# Recognizing a mixed surface on a PemK/MazF toxin

A surface that sets hydrophobic side chains beside charged loops and exposed backbone poses a problem of desolvation: a partner must cover the nonpolar parts while compensating the polar groups it strips of water. Such a site, on a PemK/MazF family toxin from a type II toxin-antitoxin system, was the target of a 67-residue helical minibinder. All structures and outcomes here were computed rather than measured, and real binding may differ.

Target sequence: MMKDGTTANQREIVLVPFPFSDLSTQKKRPALIISNNEFNKHSEDVICCMITSNPQVQESCVKITQKDLESGKLFYDSKIKPSRLFILNKRIIDKHLGFLSKEKSLLVQEEIKKLIFVD

Starting binder: MRFLSLKEQEKAVRYFKRYKRNGGVSDLTEEEKRLLRRFAQMILFLEYDEMTPEQRALFERILREAQ

Co-folded model of the target and the binder:
């Protein structure tokens, strides 16, 4: 699936360069691709949520551990932040870590739906 | 929020270093200030919970000054 004309897929966890937190050395942050594969195939961009392993994060999040990965490796128990949505150009992706389970991906989808419901 | 490209990040880091060295934005062009502002917006949006109060204050100051 990877690199065959499509470099990014839904439910994929990727590393993205993020320069600030270590002004002397570039730091990398994991992110979850949430955009569907029809969108991903026809766009230079994907839509992502930020992931953190910081235990001090207090905002609403979806917790993930290694058992929640369908494939690949997660070094730390982590939290997906559904409210920290961003658009990412595929060429920025530094490394492809693996895939989140469908079950946890659906939970992330539900949290995003809560944010964008029309009143 | 659009994530900065690698080239934009490299430029923004240089402008950030100039901002810190000079204590302000006086030596930045309008285009350079716009990128520095976008950089600060991205950092604050994506990393707020990871930052110290001092880091938050710094980037919030940049947003005010790089308008």
């Amino acid at each position: 699936m990877m690199k065959d004309g499509t470099t990014a897929n839904q439910r994929e966890i990727v590393l993205v360069p993020f320069p600030f937190s270590d002004l002397s050395t570039q730091k990398k942050r994991p992110a979850l691709i949430i955009s569907n594969n029809e969108f991903n195939k026809h766009s230079e961009d994907v839509i992502c949520c930020m992931i953190t392993s910081n235990p001090q994060v207090q905002e609403s999040c979806v917790k993930i551990t290694q058992k929640d990965l369908e494939s690949g490796k997660l070094f730390y128990d982590s939290k997906i932040k559904p409210s920290r949505l961003f658009i990412l150009n595929k060429r920025i992706i530094d490394k492809h870590l693996g895939f989140l389970s469908k079950e946890k991906s659906l939970l992330v989808q539900e949290e995003i739906k809560k944010l964008i419901f029309v009143d | 929020m659009r994530f900065l490209s690698l080239k934009e990040q490299e430029k923004a880091v240089r402008y950030f270093k100039r901002y810190k060295r000079n204590g302000g934005v006086s030596d930045l062009t309008e285009e350079e200030k716009r990128l520095l502002r976008r950089f600060a917006q991205m950092i604050l949006f994506l990393e707020y919970d990871e930052m110290t109060p001092e880091q938050r204050a710094l980037f919030e100051r940049i947003l005010r000054e790089a308008q």

Each variant was made from the running best, initially the starting binder.

## 1. K20R and F59P

Binder residues Lys20, in helix 1, and Phe59, in helix 3, had no persistent target contacts. What these substitutions did to predicted binding was leave it about as it was. Arg20 remained unengaged and Pro59 grazed target Ser21. Proline usually disturbs a helix, but no net cost appeared.

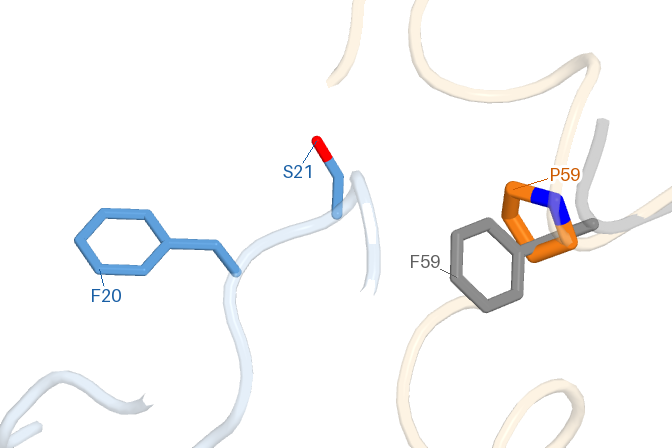
F59P beside target Phe20 and Ser21, with the old side chain gray, the new one orange and target residues blue. Only one of the repeated predictions is pictured each time, with dashes for its possible hydrogen bonds; only those that persist from model to model count as bonds in the text.

## 2. L6F, K20R and E50A

Binder Leu6, in helix 1, rested on target Pro17, Lys20 was unengaged, and Glu50, in helix 2, hydrogen-bonded to target Thr52. In short, the prediction was worse binding. Phe6 reached target Pro17 and Gln26, whereas Ala50 only brushed target Asn54. Losing the carboxylate's hydrogen bond may have outweighed the added packing.

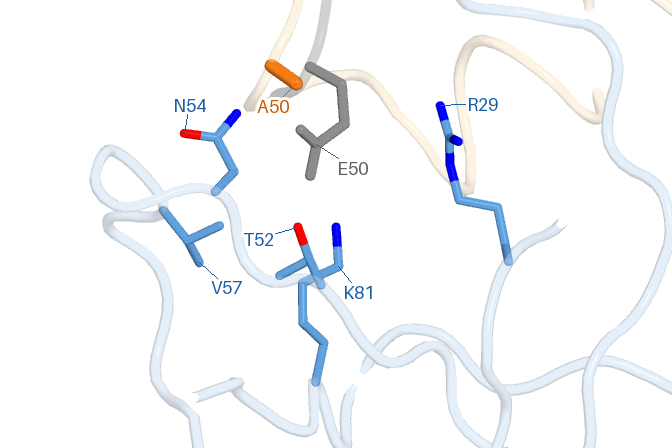
E50A with target Arg29, Thr52, Asn54, Val57 and Lys81.

## 3. M1Q, L6E and E50D

Binder Met1 paired its backbone with target Ile87, while Leu6 and Glu50 met target Pro17 and Thr52, respectively. In essence, the substitutions pushed modelled binding downward. Gln1 preserved the pairing and Asp50 bonded to target Thr52, Asn54 and Lys81, but Glu6 left target Pro17. Removing nonpolar cover from that ring was a plausible cost.

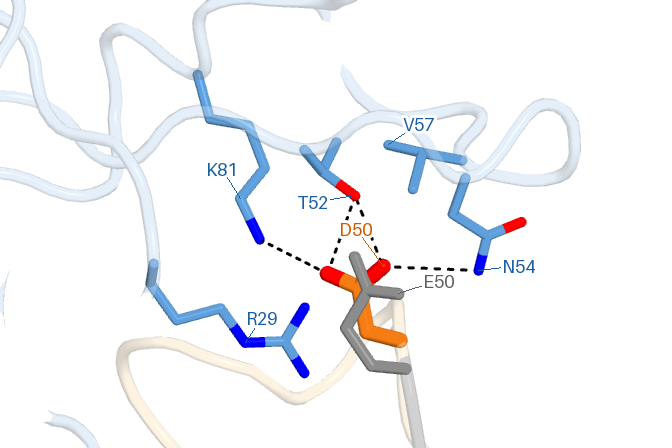
E50D with target Thr52, Asn54 and Lys81.

## 4. R2K and E50S

Arg2, in the binder's N-terminal loop, formed a salt bridge with target Asp45, and Glu50 bonded to target Thr52. When it came to this pair, predicted binding got worse. Lys2 retained the bridge and lay against target Ile87, while Ser50 switched to target Asn54. Serine may have been a poor replacement for the longer, charged glutamate.

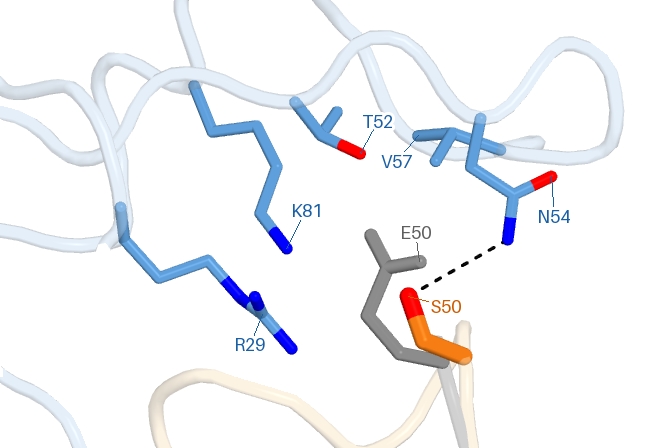
E50S with target Arg29, Thr52, Asn54 and Lys81.

## 5. Q9E and F45Y

Binder Gln9, in helix 1, touched target Pro19. Phe45, in helix 2, leaned on target Arg84 and bonded to it through its own backbone. Against the running best, the variant was predicted to be far weaker. Glu9 kept its contact, while Tyr45 exchanged the backbone bond for one to the main chain of target Leu85. Either that exchange or the new charge beside a nonpolar ring could have been responsible.

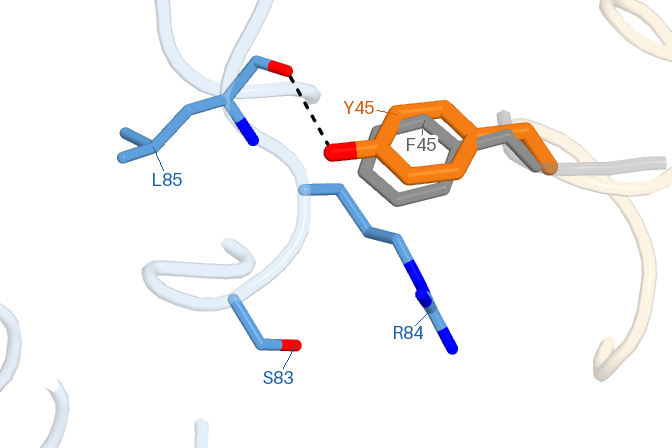
F45Y with target Ser83, Arg84 and Leu85.

## 6. R2S and F39N

Binder Arg2 paired with target Asp45, and Phe39, in helix 2, covered target Pro19. The computed effect of replacing both was to weaken binding. Ser2 and Asn39 merely skimmed target Ile87 and Pro19, respectively. The lost salt bridge and the lost aromatic packing were both credible causes.

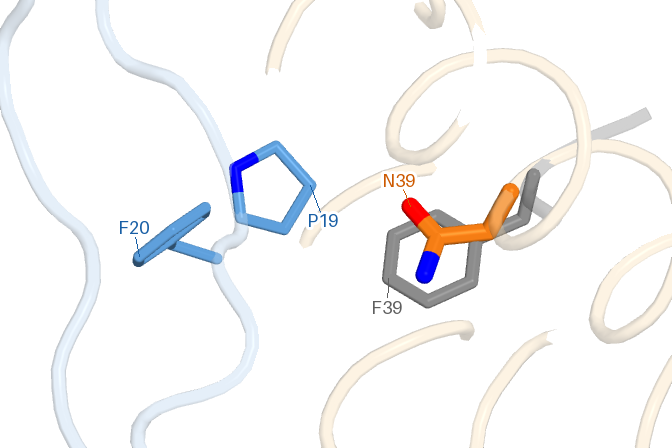
F39N with target Pro19 and Phe20.

## 7. L6T, I43L and L46H

Binder Leu6 contacted target Pro17. In helix 2, Ile43 met target Phe18, and Leu46 sat among target Phe18, Met50 and Phe86. The prediction, briefly, was much worse binding. Leu43 and His46 kept those neighbors, but Thr6 scarcely reached the proline. Placing a polar imidazole in a hydrophobic patch probably carried a desolvation penalty, although its share was not isolated.

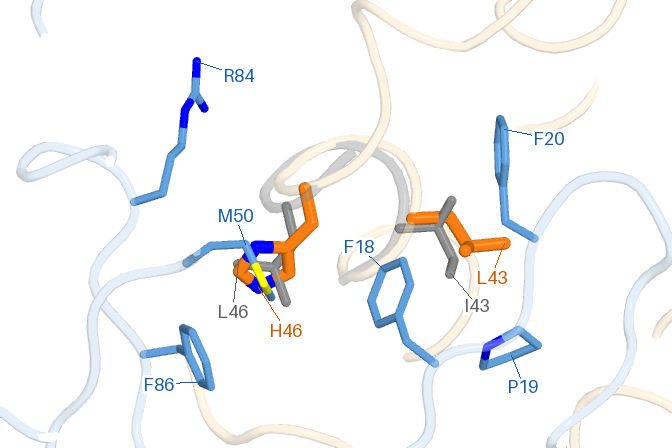
L46H and I43L with target Phe18, Met50 and Phe86.

## 8. F3Y and L4P

In the binder's N-terminal loop, Phe3 lay against target Val16, Phe18, Phe86, Leu88 and Ile92, while Leu4 grazed target Ile92. Essentially, the substitutions pushed predicted binding upward, and the variant became the running best. Tyr3 kept much of the packing and the backbone pairing with target Ile87, adding a hydrogen bond to the backbone of target Pro17. That bond may have helped, as may loop stiffening by Pro4.

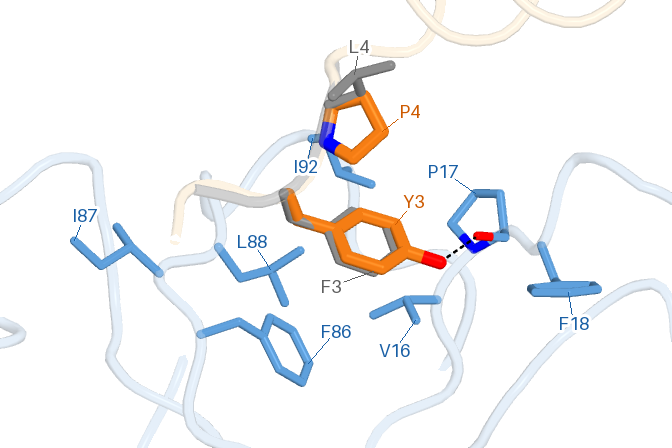
F3Y and L4P with target Val16, Pro17, Phe86, Leu88 and Ile92.

## 9. F16I, F39Y and E50R

Binder Phe16 and Phe39 both touched target Phe20, and Glu50 now bridged to target Arg29 and Lys81. With these substitutions, modelled binding got worse. Ile16 and Tyr39 lost that aromatic contact, although Tyr39 bonded to the backbone of target Pro19. Arg50 bonded to target Ile51 and Thr52 but brought positive charge beside target Arg29. Repulsion and poorer packing probably outweighed the new bonds.

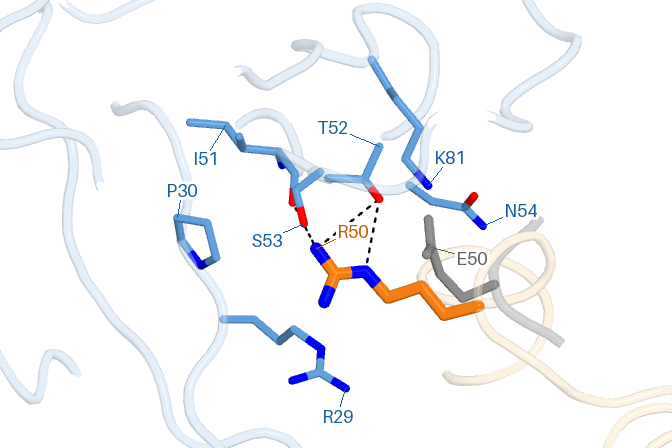
E50R with target Arg29, Ile51, Thr52 and Lys81.

## 10. R2A and F59Y

Binder Arg2 bridged to target Asp45, and Phe59 now rested on target Phe20 and Leu23. Relative to the running best, computed binding was weaker. Ala2 could not form the bridge, and Tyr59 made only glancing contact. Either loss could have explained the decline.

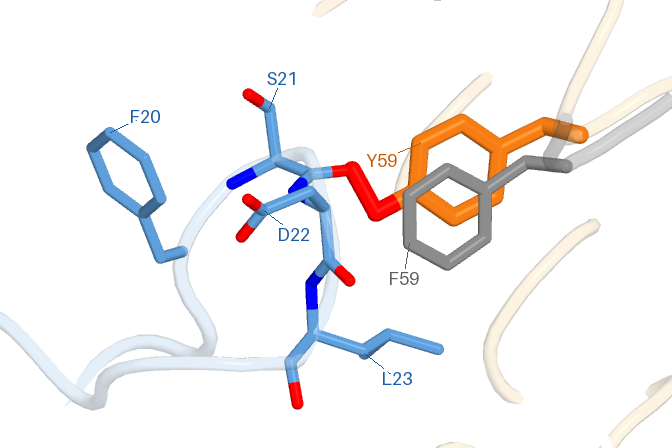
F59Y with target Phe20, Ser21, Asp22 and Leu23.

## 11. E50Y and Q55E

Binder Glu50 engaged target Arg29, Thr52 and Lys81, while Gln55, in helix 3, touched target Leu23. Put briefly, worse binding was expected. Tyr50 lay against the threonine without the former salt bridges or hydrogen bond, and Glu55 disengaged. The aromatic contact apparently did not repay these losses.

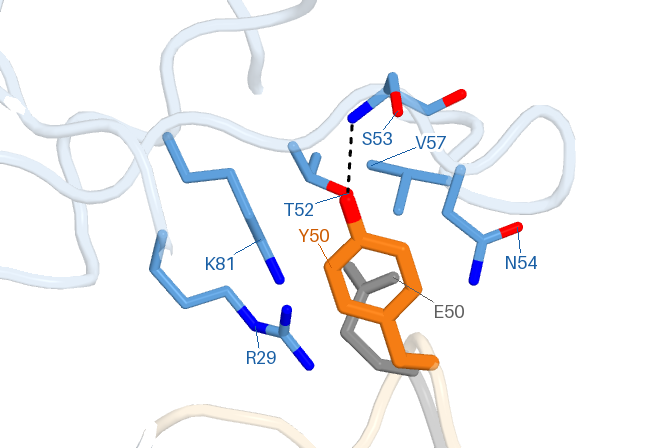
E50Y with target Arg29, Thr52 and Lys81.

## 12. P4L and F45H

Binder Pro4 brushed target Ile92, and Phe45 adjoined target Arg84. Overall, the pair moved predicted binding upward and was carried forward. The restored Leu4 remained peripheral. His45 bonded to the backbone of target Leu85, as Tyr45 had, but also preserved its own backbone bond to target Arg84. The smaller ring may have allowed both interactions at once.

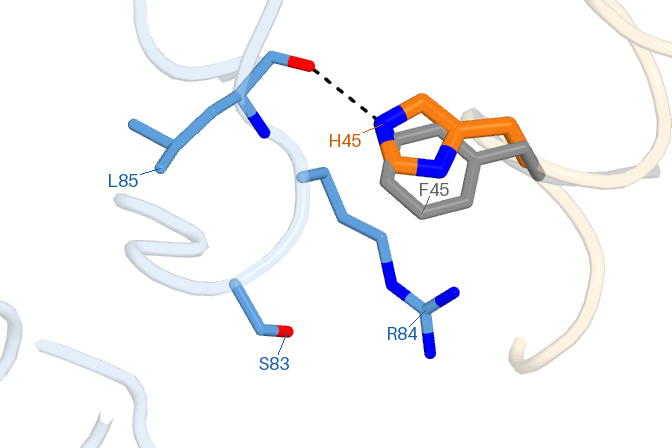
F45H with target Ser83, Arg84 and Leu85.

## 13. K17H and L46F

Binder Lys17, in helix 1, grazed target Leu23. Leu46 occupied the hydrophobic patch, its backbone bonded to target Lys81. What the substitutions did to modelled binding was weaken it greatly. His17 disengaged, Phe46 kept the patch but lost the backbone bond, and binder Glu50 separated from target Thr52 and Val57. The larger ring may have disturbed the glutamate's polar network.

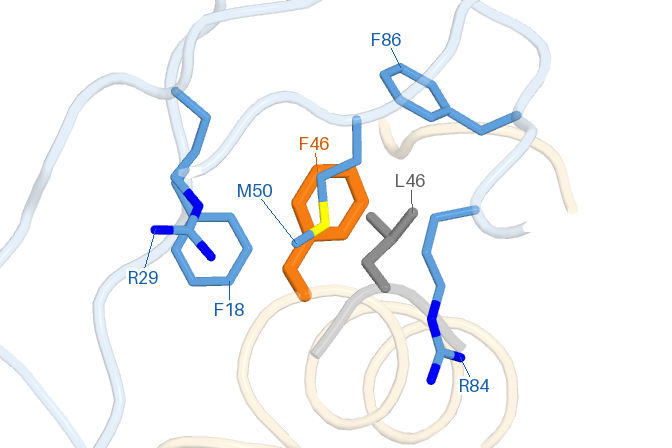
L46F with target Phe18, Met50 and Phe86.

## 14. F16Y, L46F and E50L

Binder Phe16 touched target Leu23, Leu46 filled the patch, and Glu50 contacted target Thr52, Asn54, Val57 and Lys81. In short, little change in binding was predicted, and the running best stood. Tyr16 lost contact, Phe46 additionally reached target Arg29, and Leu50 rested on target Asn54. The contrast with variant 13 suggested that Phe46 was easier to accommodate without Glu50, although other positions also differed.

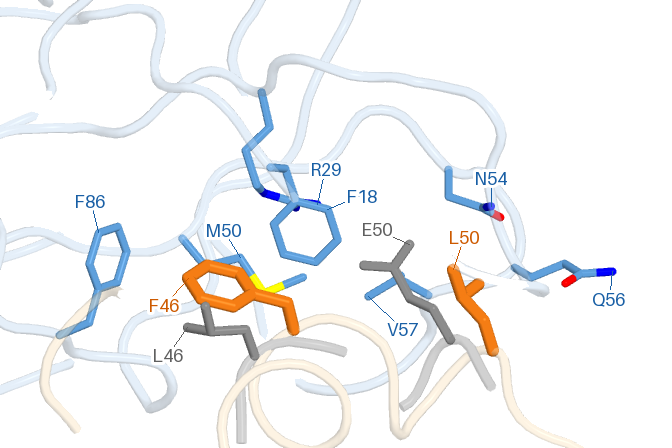
L46F and E50L with target Phe18, Arg29, Met50, Asn54 and Phe86.

## 15. S5D and I62L

Ser5, in the binder's loop, skimmed target Ile92, and Ile62, in helix 3, had no lasting contact. The substitutions moved computed binding essentially nowhere and were not retained. Asp5 settled against target Ile92 while Leu62 stayed unengaged, consistent with peripheral roles.

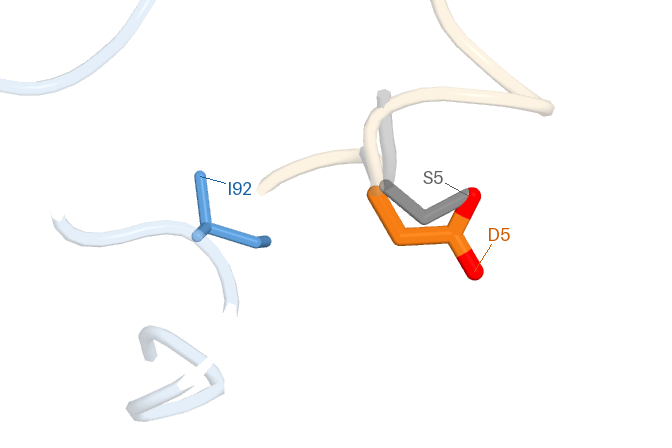
S5D with target Ile92.

## 16. Q9E and L44G

Binder Gln9 lay on target Pro19, and Leu44 lightly touched target Arg84. As for this pair, predicted binding got far worse. Glu9 kept its contact, Gly44 had none, and binder Leu6 left target Pro17. Glycine may have destabilized helix 2, but another large decline involving Q9E also cast suspicion on the charge.

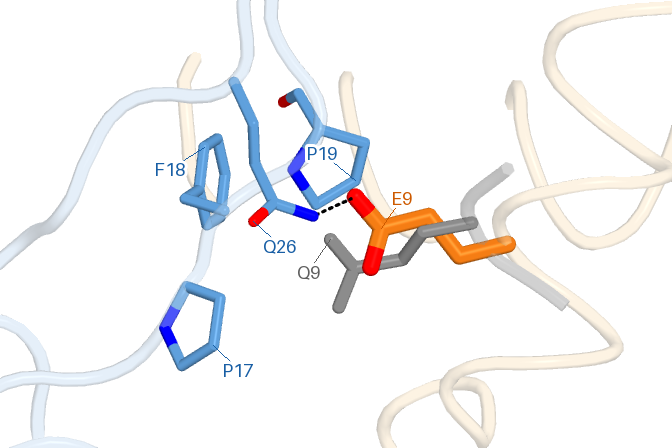
Q9E with target Pro17, Phe18, Pro19 and Gln26.

## 17. Y3F and E50N

Binder Tyr3 bonded to the backbone of target Pro17, and Glu50 to target Thr52, Asn54 and Lys81. Compared with the running best, the variant was modelled as weaker. Phe3 stayed well packed but lacked the hydroxyl bond, and Asn50 held only target Asn54. Both polar losses may have contributed.

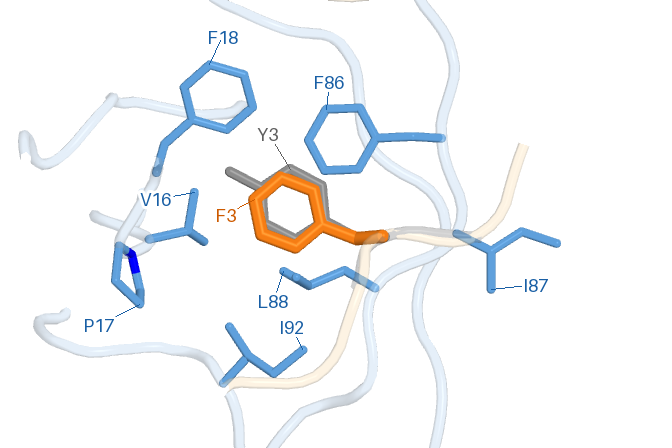
Y3F with target Val16, Pro17, Phe18 and Phe86.

## 18. K7E, E30P and E47V

Binder Lys7 and Glu30 had no stable target contacts, while Glu47, in helix 2, lay on target Phe18 and bridged to target Arg29. The predicted effect was to strengthen binding, and all three substitutions were kept. Glu7 and Pro30 remained unengaged, and Val47 retained the packing without the bridge. Valine may have suited its aromatic neighbor better, but the contacts alone did not explain the gain.

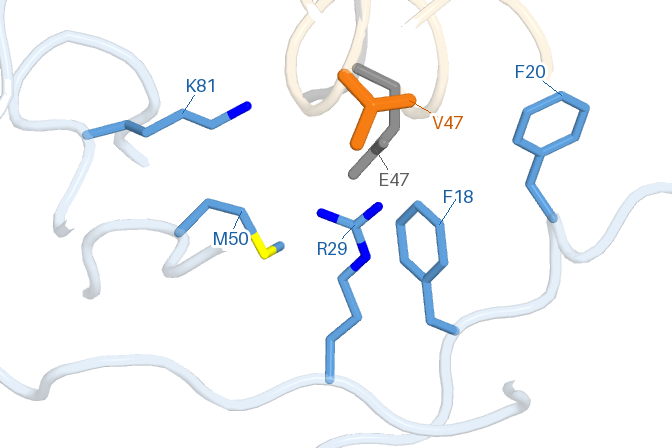
E47V with target Phe18, Phe20, Arg29 and Met50.

## What the target asked of a binder

Variant 18 was the best overall, carrying F3Y, K7E, E30P, F45H and E47V. It was predicted to bind far better than the start, with a confidently modelled interface.

Final binder: MRYLSLEEQEKAVRYFKRYKRNGGVSDLTPEEKRLLRRFAQMILHLVYDEMTPEQRALFERILREAQ

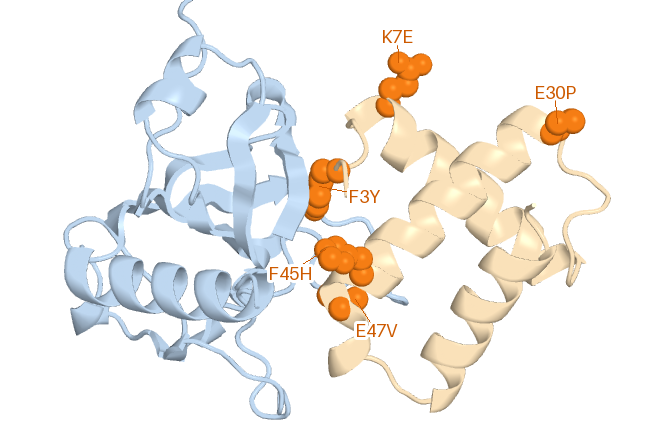
The final complex, with the target pale blue, the binder pale orange and side chains that differ from the start as orange spheres.

Because substitutions always came in groups, individual preferences remained inferences. At the binder's N terminus, the predictions favored backbone pairing with target Ile87, a positive residue 2 facing target Asp45, and Tyr3, which combined hydrophobic packing with a bond to the backbone of target Pro17.

Along the helices, they favored nonpolar side chains at binder positions 6, 39, 43, 46, 47 and 59, together covering target Pro17 through Phe20, Met50 and Phe86. At the polar rim, binder His45 suited target Arg84 and Leu85, and binder Glu50 suited target Arg29, Thr52 and Lys81.

The predictions disfavored binders with polar residues at 6 or 46, glutamate at 9, glycine at 44 or tyrosine at 45. Phenylalanine at 46 and replacement of Glu50 were tolerated only in the variant that combined them, so these neighboring positions appeared best chosen together.